A phenylalanine on a loop of the target, a bacterial HNH nuclease domain-containing protein, was the most distinctive residue of this site. A tryptophan and an isoleucine lay in the same loop, and arginines were plentiful around it. None of the binders described here was ever made or assayed, so every structure and outcome is a prediction.

Target sequence: MPVSQLTRRLVRERANRYCEYCHADERWQFIRFTIDHIRPQSAGGSDKADNLALACRNCNERRGNRMTGRDPDSGEMVVLFNPRSQLWSDHFVWDTTRLRIVGQTPSGRATVVLLDLNDDRHDGDVIRIRQRDLLDGYHPPQDDPVLPDESPG

Starting minibinder, 70 residues: SAVARRFTELMRGVPFDPEEGAFDNAGVAAVLARLGREFSHLSPDEFFEEVLGLRKIHGGLVLQKLREAQ

That phenylalanine, target F30, was surrounded by side chains from three binder helices: F7 in helix 1, V28 and L32 in helix 2, and V51, L54, R55 and H58 in helix 3. Binder D45 and E49, also in helix 3, paired with target arginines, as did E20 in the loop after helix 1. Each round edited the binder, starting from the best design so far.

## Round 1: K56P

K56P, in helix 3, left the design about level by the score and was not kept. The lysine had hydrogen-bonded to target Y138 and rested against it, whereas proline lay against target W28. Proline usually strains a helix, but no net cost appeared here.

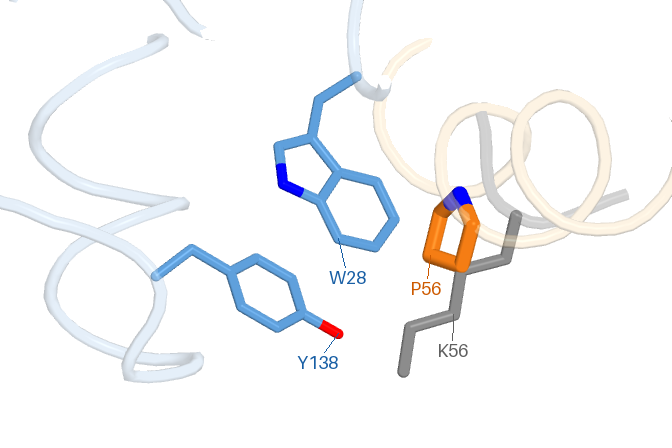
K56P with target W28 and Y138, showing the old side chain in gray, the new one in orange and target residues in blue. Only one of the repeated predictions is pictured each time, with dashes for its possible hydrogen bonds; only those that persist from model to model count as bonds in the text.

## Round 2: E19R

The loop edit E19R made no real difference, and E19 stayed. The glutamate had hydrogen-bonded to target Q5 through its backbone, while arginine leaned against Q5. Tolerance of a charge reversal suggests that this side chain contributed little in the starting design.

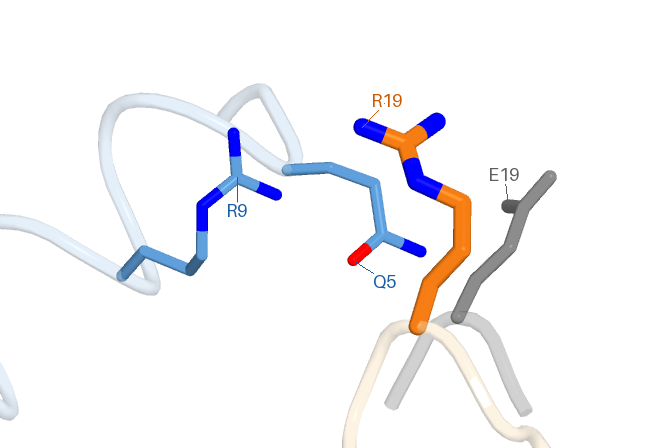
E19R beside target Q5 and R9.

## Round 3: E20W

With E20W, the design scored about the same, so the edit was dropped. This loop position gave up salt bridges to target R8 and R32 for packing against R8, R12 and R32, plus a hydrogen bond from its backbone to R12. Binder N25 also gained contact with target R32, and binder K56 stopped packing against target Y138. Aromatic rings pair well with arginine's flat, charged tip, which may have offset the lost bridges.

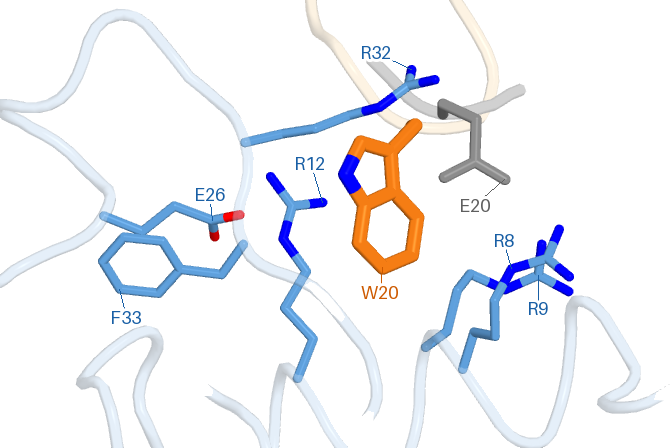
E20W among target residues including R8, R12 and R32.

## Round 4: E49A and L52V

Together, E49A and L52V in helix 3 were neither superior nor inferior, and were set aside. Alanine lost the salt bridges to target R128 and R132, while valine preserved leucine's contact with R132. New packing of binder V28 against target I31, and binder F48 against target I129, may have compensated.

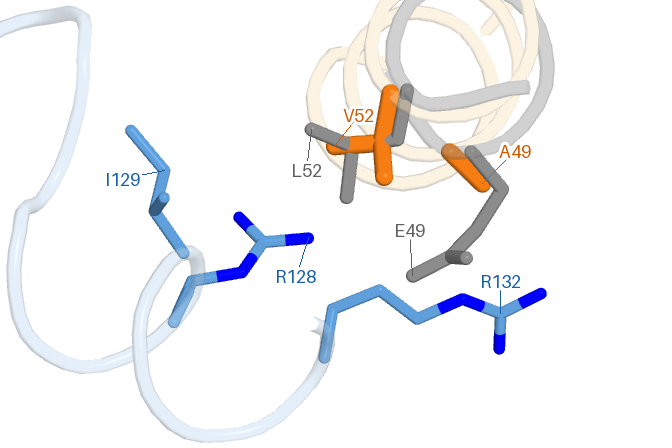
E49A and L52V with target R128, I129 and R132.

## Round 5: R55F and H58T

The helix 3 pair R55F and H58T was inferior by the score and was rejected. Both original residues had lain against target F30, and R55 had also touched target W28 and formed a salt bridge with target D133. The edited binder could not be placed reliably, so its contacts were unknown, and neither edit could be blamed alone.

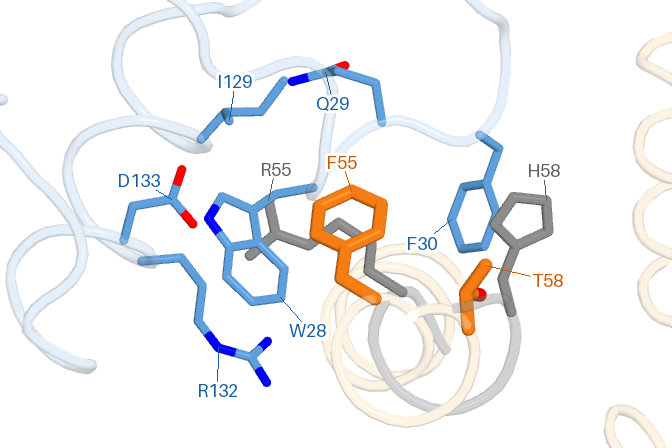
R55F and H58T near target W28, F30 and D133.

## Round 6: K56V

K56V brought no appreciable change, and lysine remained. Valine gave up the contacts with target Y138 and found no lasting partner, while binder F48 picked up target D125. As with proline, the result suggests that the link to Y138 was dispensable.

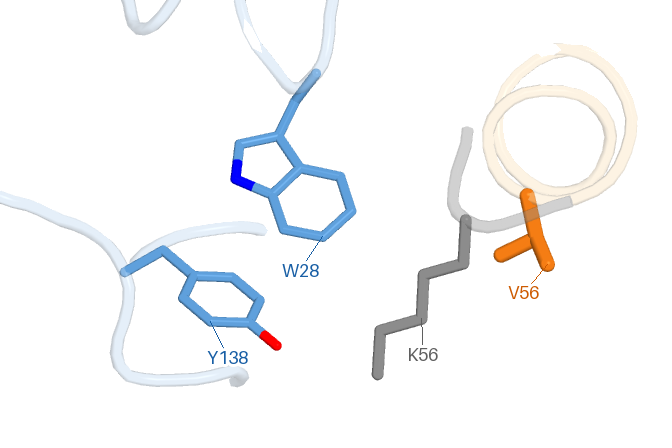
K56V with target W28 and Y138.

## Round 7: A22Q

A22Q roughly tied with the starting design and was not adopted. Alanine and glutamine both rested against target R32 from the binder's loop, so the longer, polar side chain added no new interaction.

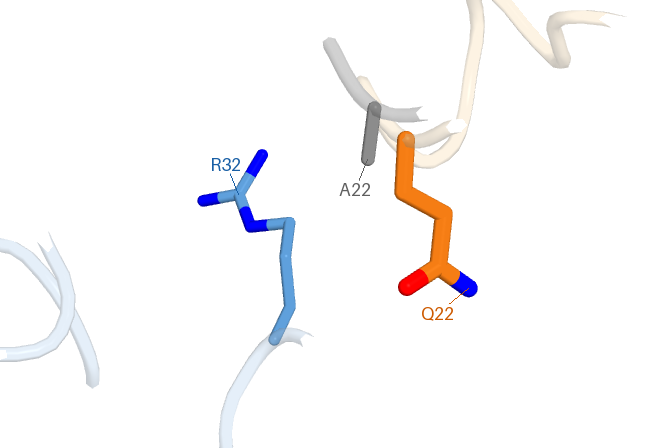
A22Q next to target R32.

## Round 8: N25D

N25D, in helix 2, was superior by the score and gave a new best design so far. Asparagine had touched target I31 and hydrogen-bonded to the backbone of target R32. Aspartate kept the I31 contact and, in this model, replaced the hydrogen bond with a salt bridge to R32. Since the two side chains are nearly the same size, the added negative charge was the likely benefit.

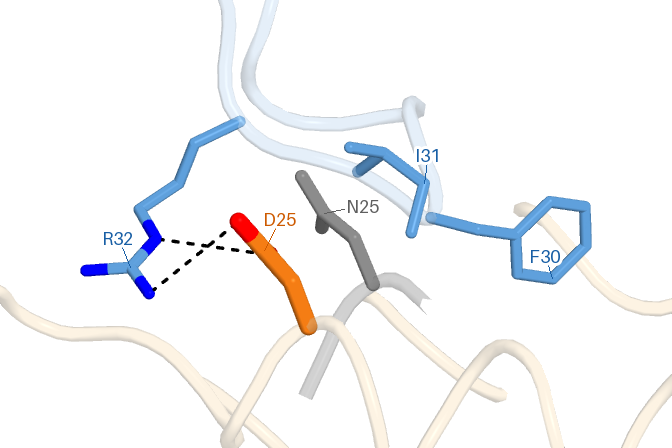
N25D with target F30, I31 and R32.

## Round 9: H58F

H58F also proved superior and was carried forward. Both rings packed against target F30 from helix 3, and binder V28 gained a contact with target I31. A less polar ring may have suited F30 in this particular design, although the contacts at position 58 did not distinguish the two.

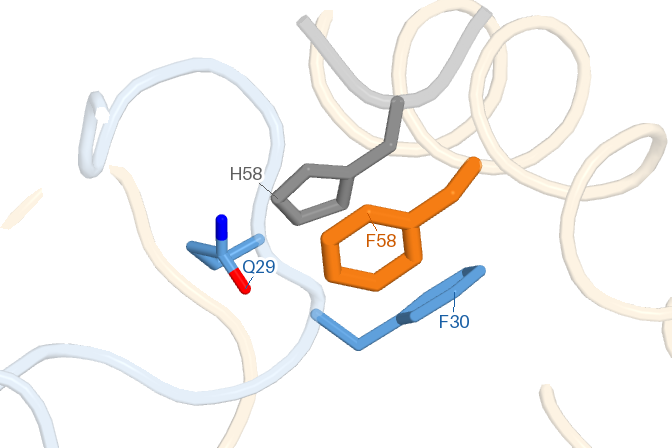
H58F beside target Q29 and F30.

## Round 10: D25E

D25E made the design inferior, so aspartate stayed. In the best design so far, D25 touched target I31 and held target R32 by packing, a salt bridge and a hydrogen bond to its backbone. Glutamate kept I31 but bridged to target R57 instead. With the charge unchanged, one extra methylene probably carried the carboxylate past its fit with R32.

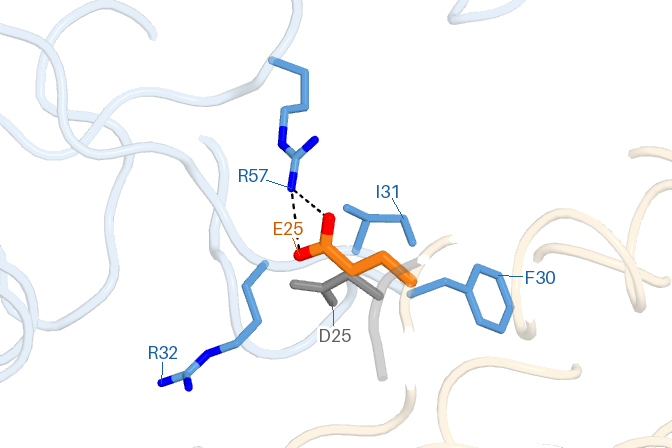
D25E with target I31, R32 and R57.

## Round 11: G59R

By the score, G59R in helix 3 was superior, and it was kept. Glycine had made no stable contact, whereas arginine lay along target R27 and W28, despite bringing its positive charge near that of R27. The added packing may have outweighed the repulsion, and replacing a flexible glycine may also have steadied the helix.

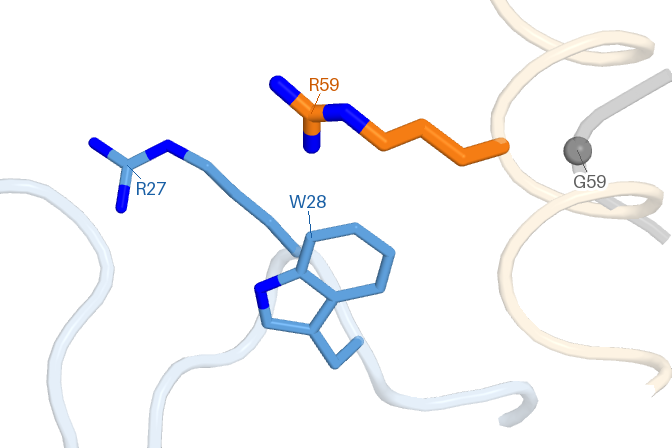
G59R alongside target R27 and W28.

## Round 12: E20L and F23W

The loop edits E20L and F23W gave an inferior design and were discarded. E20 had made a hydrogen bond to target Q5 and a salt bridge to target R32, but leucine only grazed them. F23 had brushed R32, and tryptophan made no consistent contact. Losing the polar interactions is a plausible cause, though neither edit was tried alone.

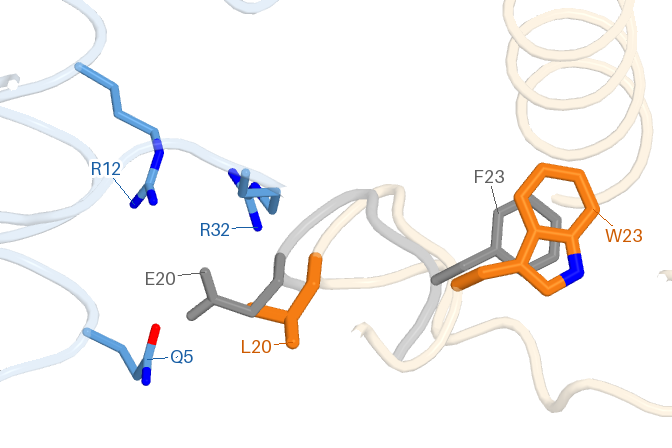
E20L and F23W with target Q5, R12 and R32.

## Round 13: I57L and F58Y

Combining I57L with F58Y in helix 3 was inferior by the score, and neither was retained. Position 57 had no regular target partner before or after. Tyrosine still packed against target F30 and added a hydrogen bond to its backbone, while binder F48 gained target I129. These contacts did not explain the decline.

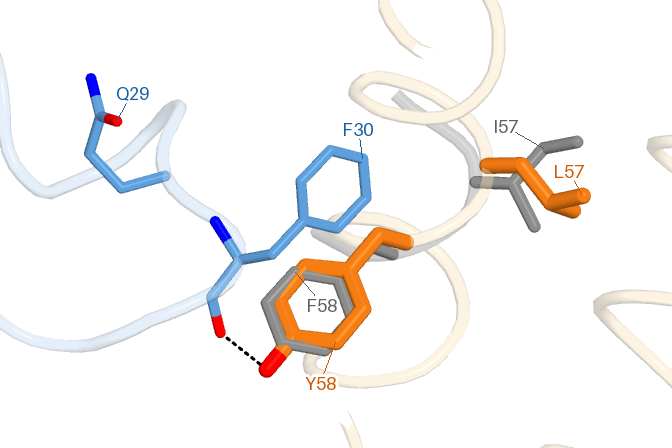
I57L and F58Y with target Q29 and F30.

## Round 14: R55M

R55M came out inferior, leaving arginine in place. Methionine packed against target W28, Q29, F30 and R132, but could not replace the salt bridge to target D133. Binder E20 also lost its hydrogen bond to target Q5. Arginine probably suited this position because it both lay against W28 and F30 and paired with an acid, a reading consistent with round 5.

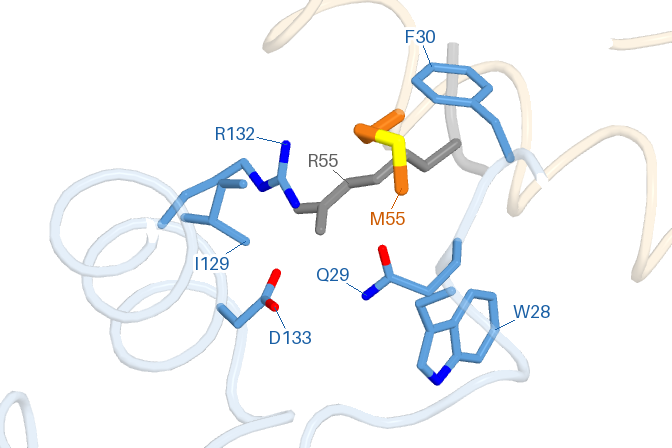
R55M among target residues including W28, F30, R132 and D133.

## Round 15: L54Y

L54Y was far inferior by the score and was rejected. Leucine in helix 3 had formed part of the hydrophobic pocket around target F30, but tyrosine scarcely reached that ring. The larger, stiffer side chain with its polar tip probably did not fit, and may have disturbed the pocket.

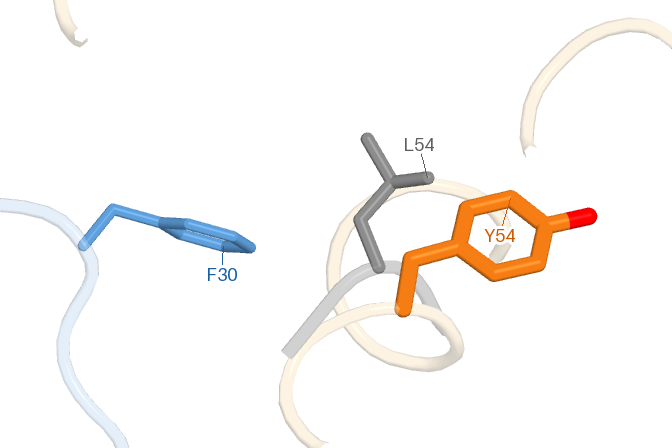
L54Y beside target F30.

## Round 16: A29I

After A29I in helix 2, the score was essentially unchanged, and alanine stayed. Isoleucine turned a glancing contact with target I31 into full packing, but more hydrophobic contact here brought no evident reward.

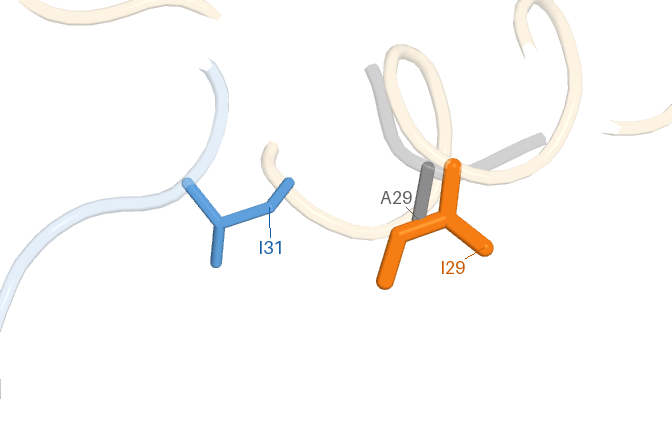
A29I next to target I31.

## Round 17: R59D

R59D was on a par with the best design so far, which therefore kept its arginine. Aspartate lost both the packing against target R27 and the like-charge approach to it, while still touching target W28. Since opposite charges did about equally well, the gain in round 11 probably came from reaching W28 or from replacing glycine.

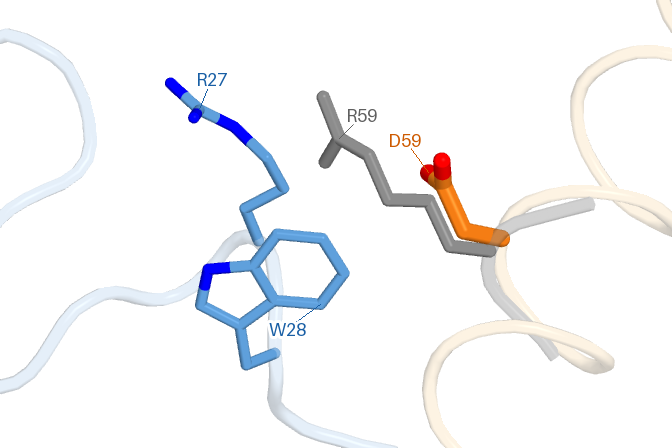
R59D with target R27 and W28.

## Round 18: F58H

F58H, a return to the starting residue, was superior by the score and was adopted. Histidine packed against target F30, as phenylalanine had. Binder E20 gained a salt bridge to target R8 and a hydrogen bond from its backbone to target R12. Binder R59 came near the like charge of target R17, and binder V28 lost target I31.

The opposite edit had won in round 9, and only G59R had been added since. The preferred ring may therefore have depended on its neighbour, though the contacts at position 58 did not explain the reversal.

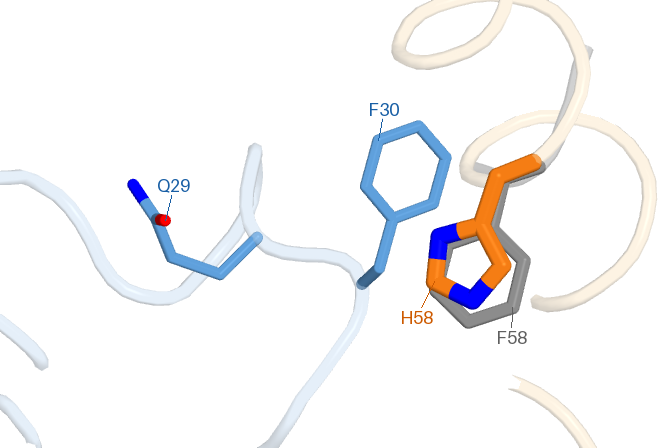
F58H beside target Q29 and F30.

## Round 19: G21E and G53D

G21E in the loop and G53D in helix 3 together yielded a superior design, and both were kept. G21 had lacked a stable partner, and G53 had only skimmed target R132. Now E21 formed a salt bridge with target R17, and D53 with target R132. Binder E19 also bridged to target R9, and binder L52 and R55 gained packing against target I129 and W28 respectively, while binder K56 came off target Y138. Matching more arginines with acids probably helped, but the credit could not be divided between the edits.

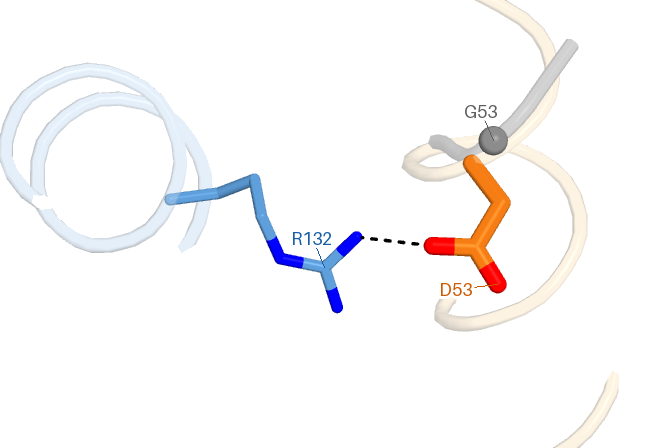
G53D with target R132.

## The resulting design

The best design overall came from round 19 and differed from the start by G21E, N25D, G53D and G59R. It was far superior to the start by the score, and its interface was predicted with confidence.

Final sequence: SAVARRFTELMRGVPFDPEEEAFDDAGVAAVLARLGREFSHLSPDEFFEEVLDLRKIHRGLVLQKLREAQ

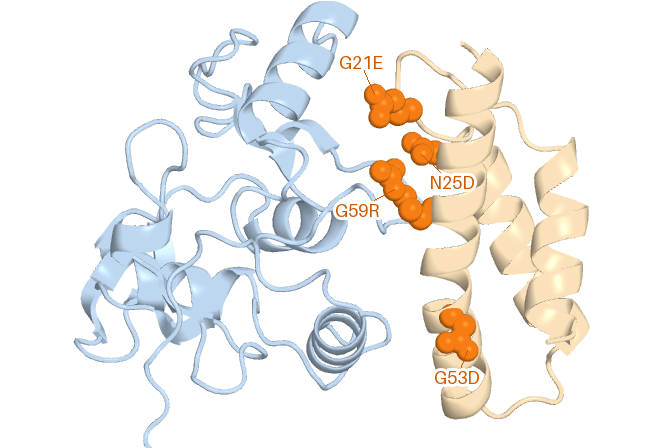
The whole final complex, with the target in pale blue, the binder in pale orange and side chains that differ from the start as orange spheres.

The predictions favored a close-fitting hydrophobic pocket for target F30, built from binder F7, V28, L32, V51 and L54, although only L54 among these was varied. Beside it they favored arginine at 55, which reached target D133, and a ring at 58, with histidine preferred once R59 was present. At 59, either arginine or aspartate served to reach target W28.

Around that core, they favored acids facing the target's arginines. The clearest case was the short aspartate at binder position 25, against target R32. In the final model, binder E19, E20 and E21 met target R9, R8, R12, R32 and R17, while binder D45, E49 and D53 met target R128 and R132. Not every acid was needed, since E19R, E20W and E49A with L52V were tolerated in the starting design. Binder positions 22, 29 and 56 also accepted the substitutions tried.

The edit the predictions most disfavored was tyrosine at 54. They also argued against removing the arginine at 55, lengthening the acid at 25, and making the paired edits E20L with F23W or I57L with F58Y.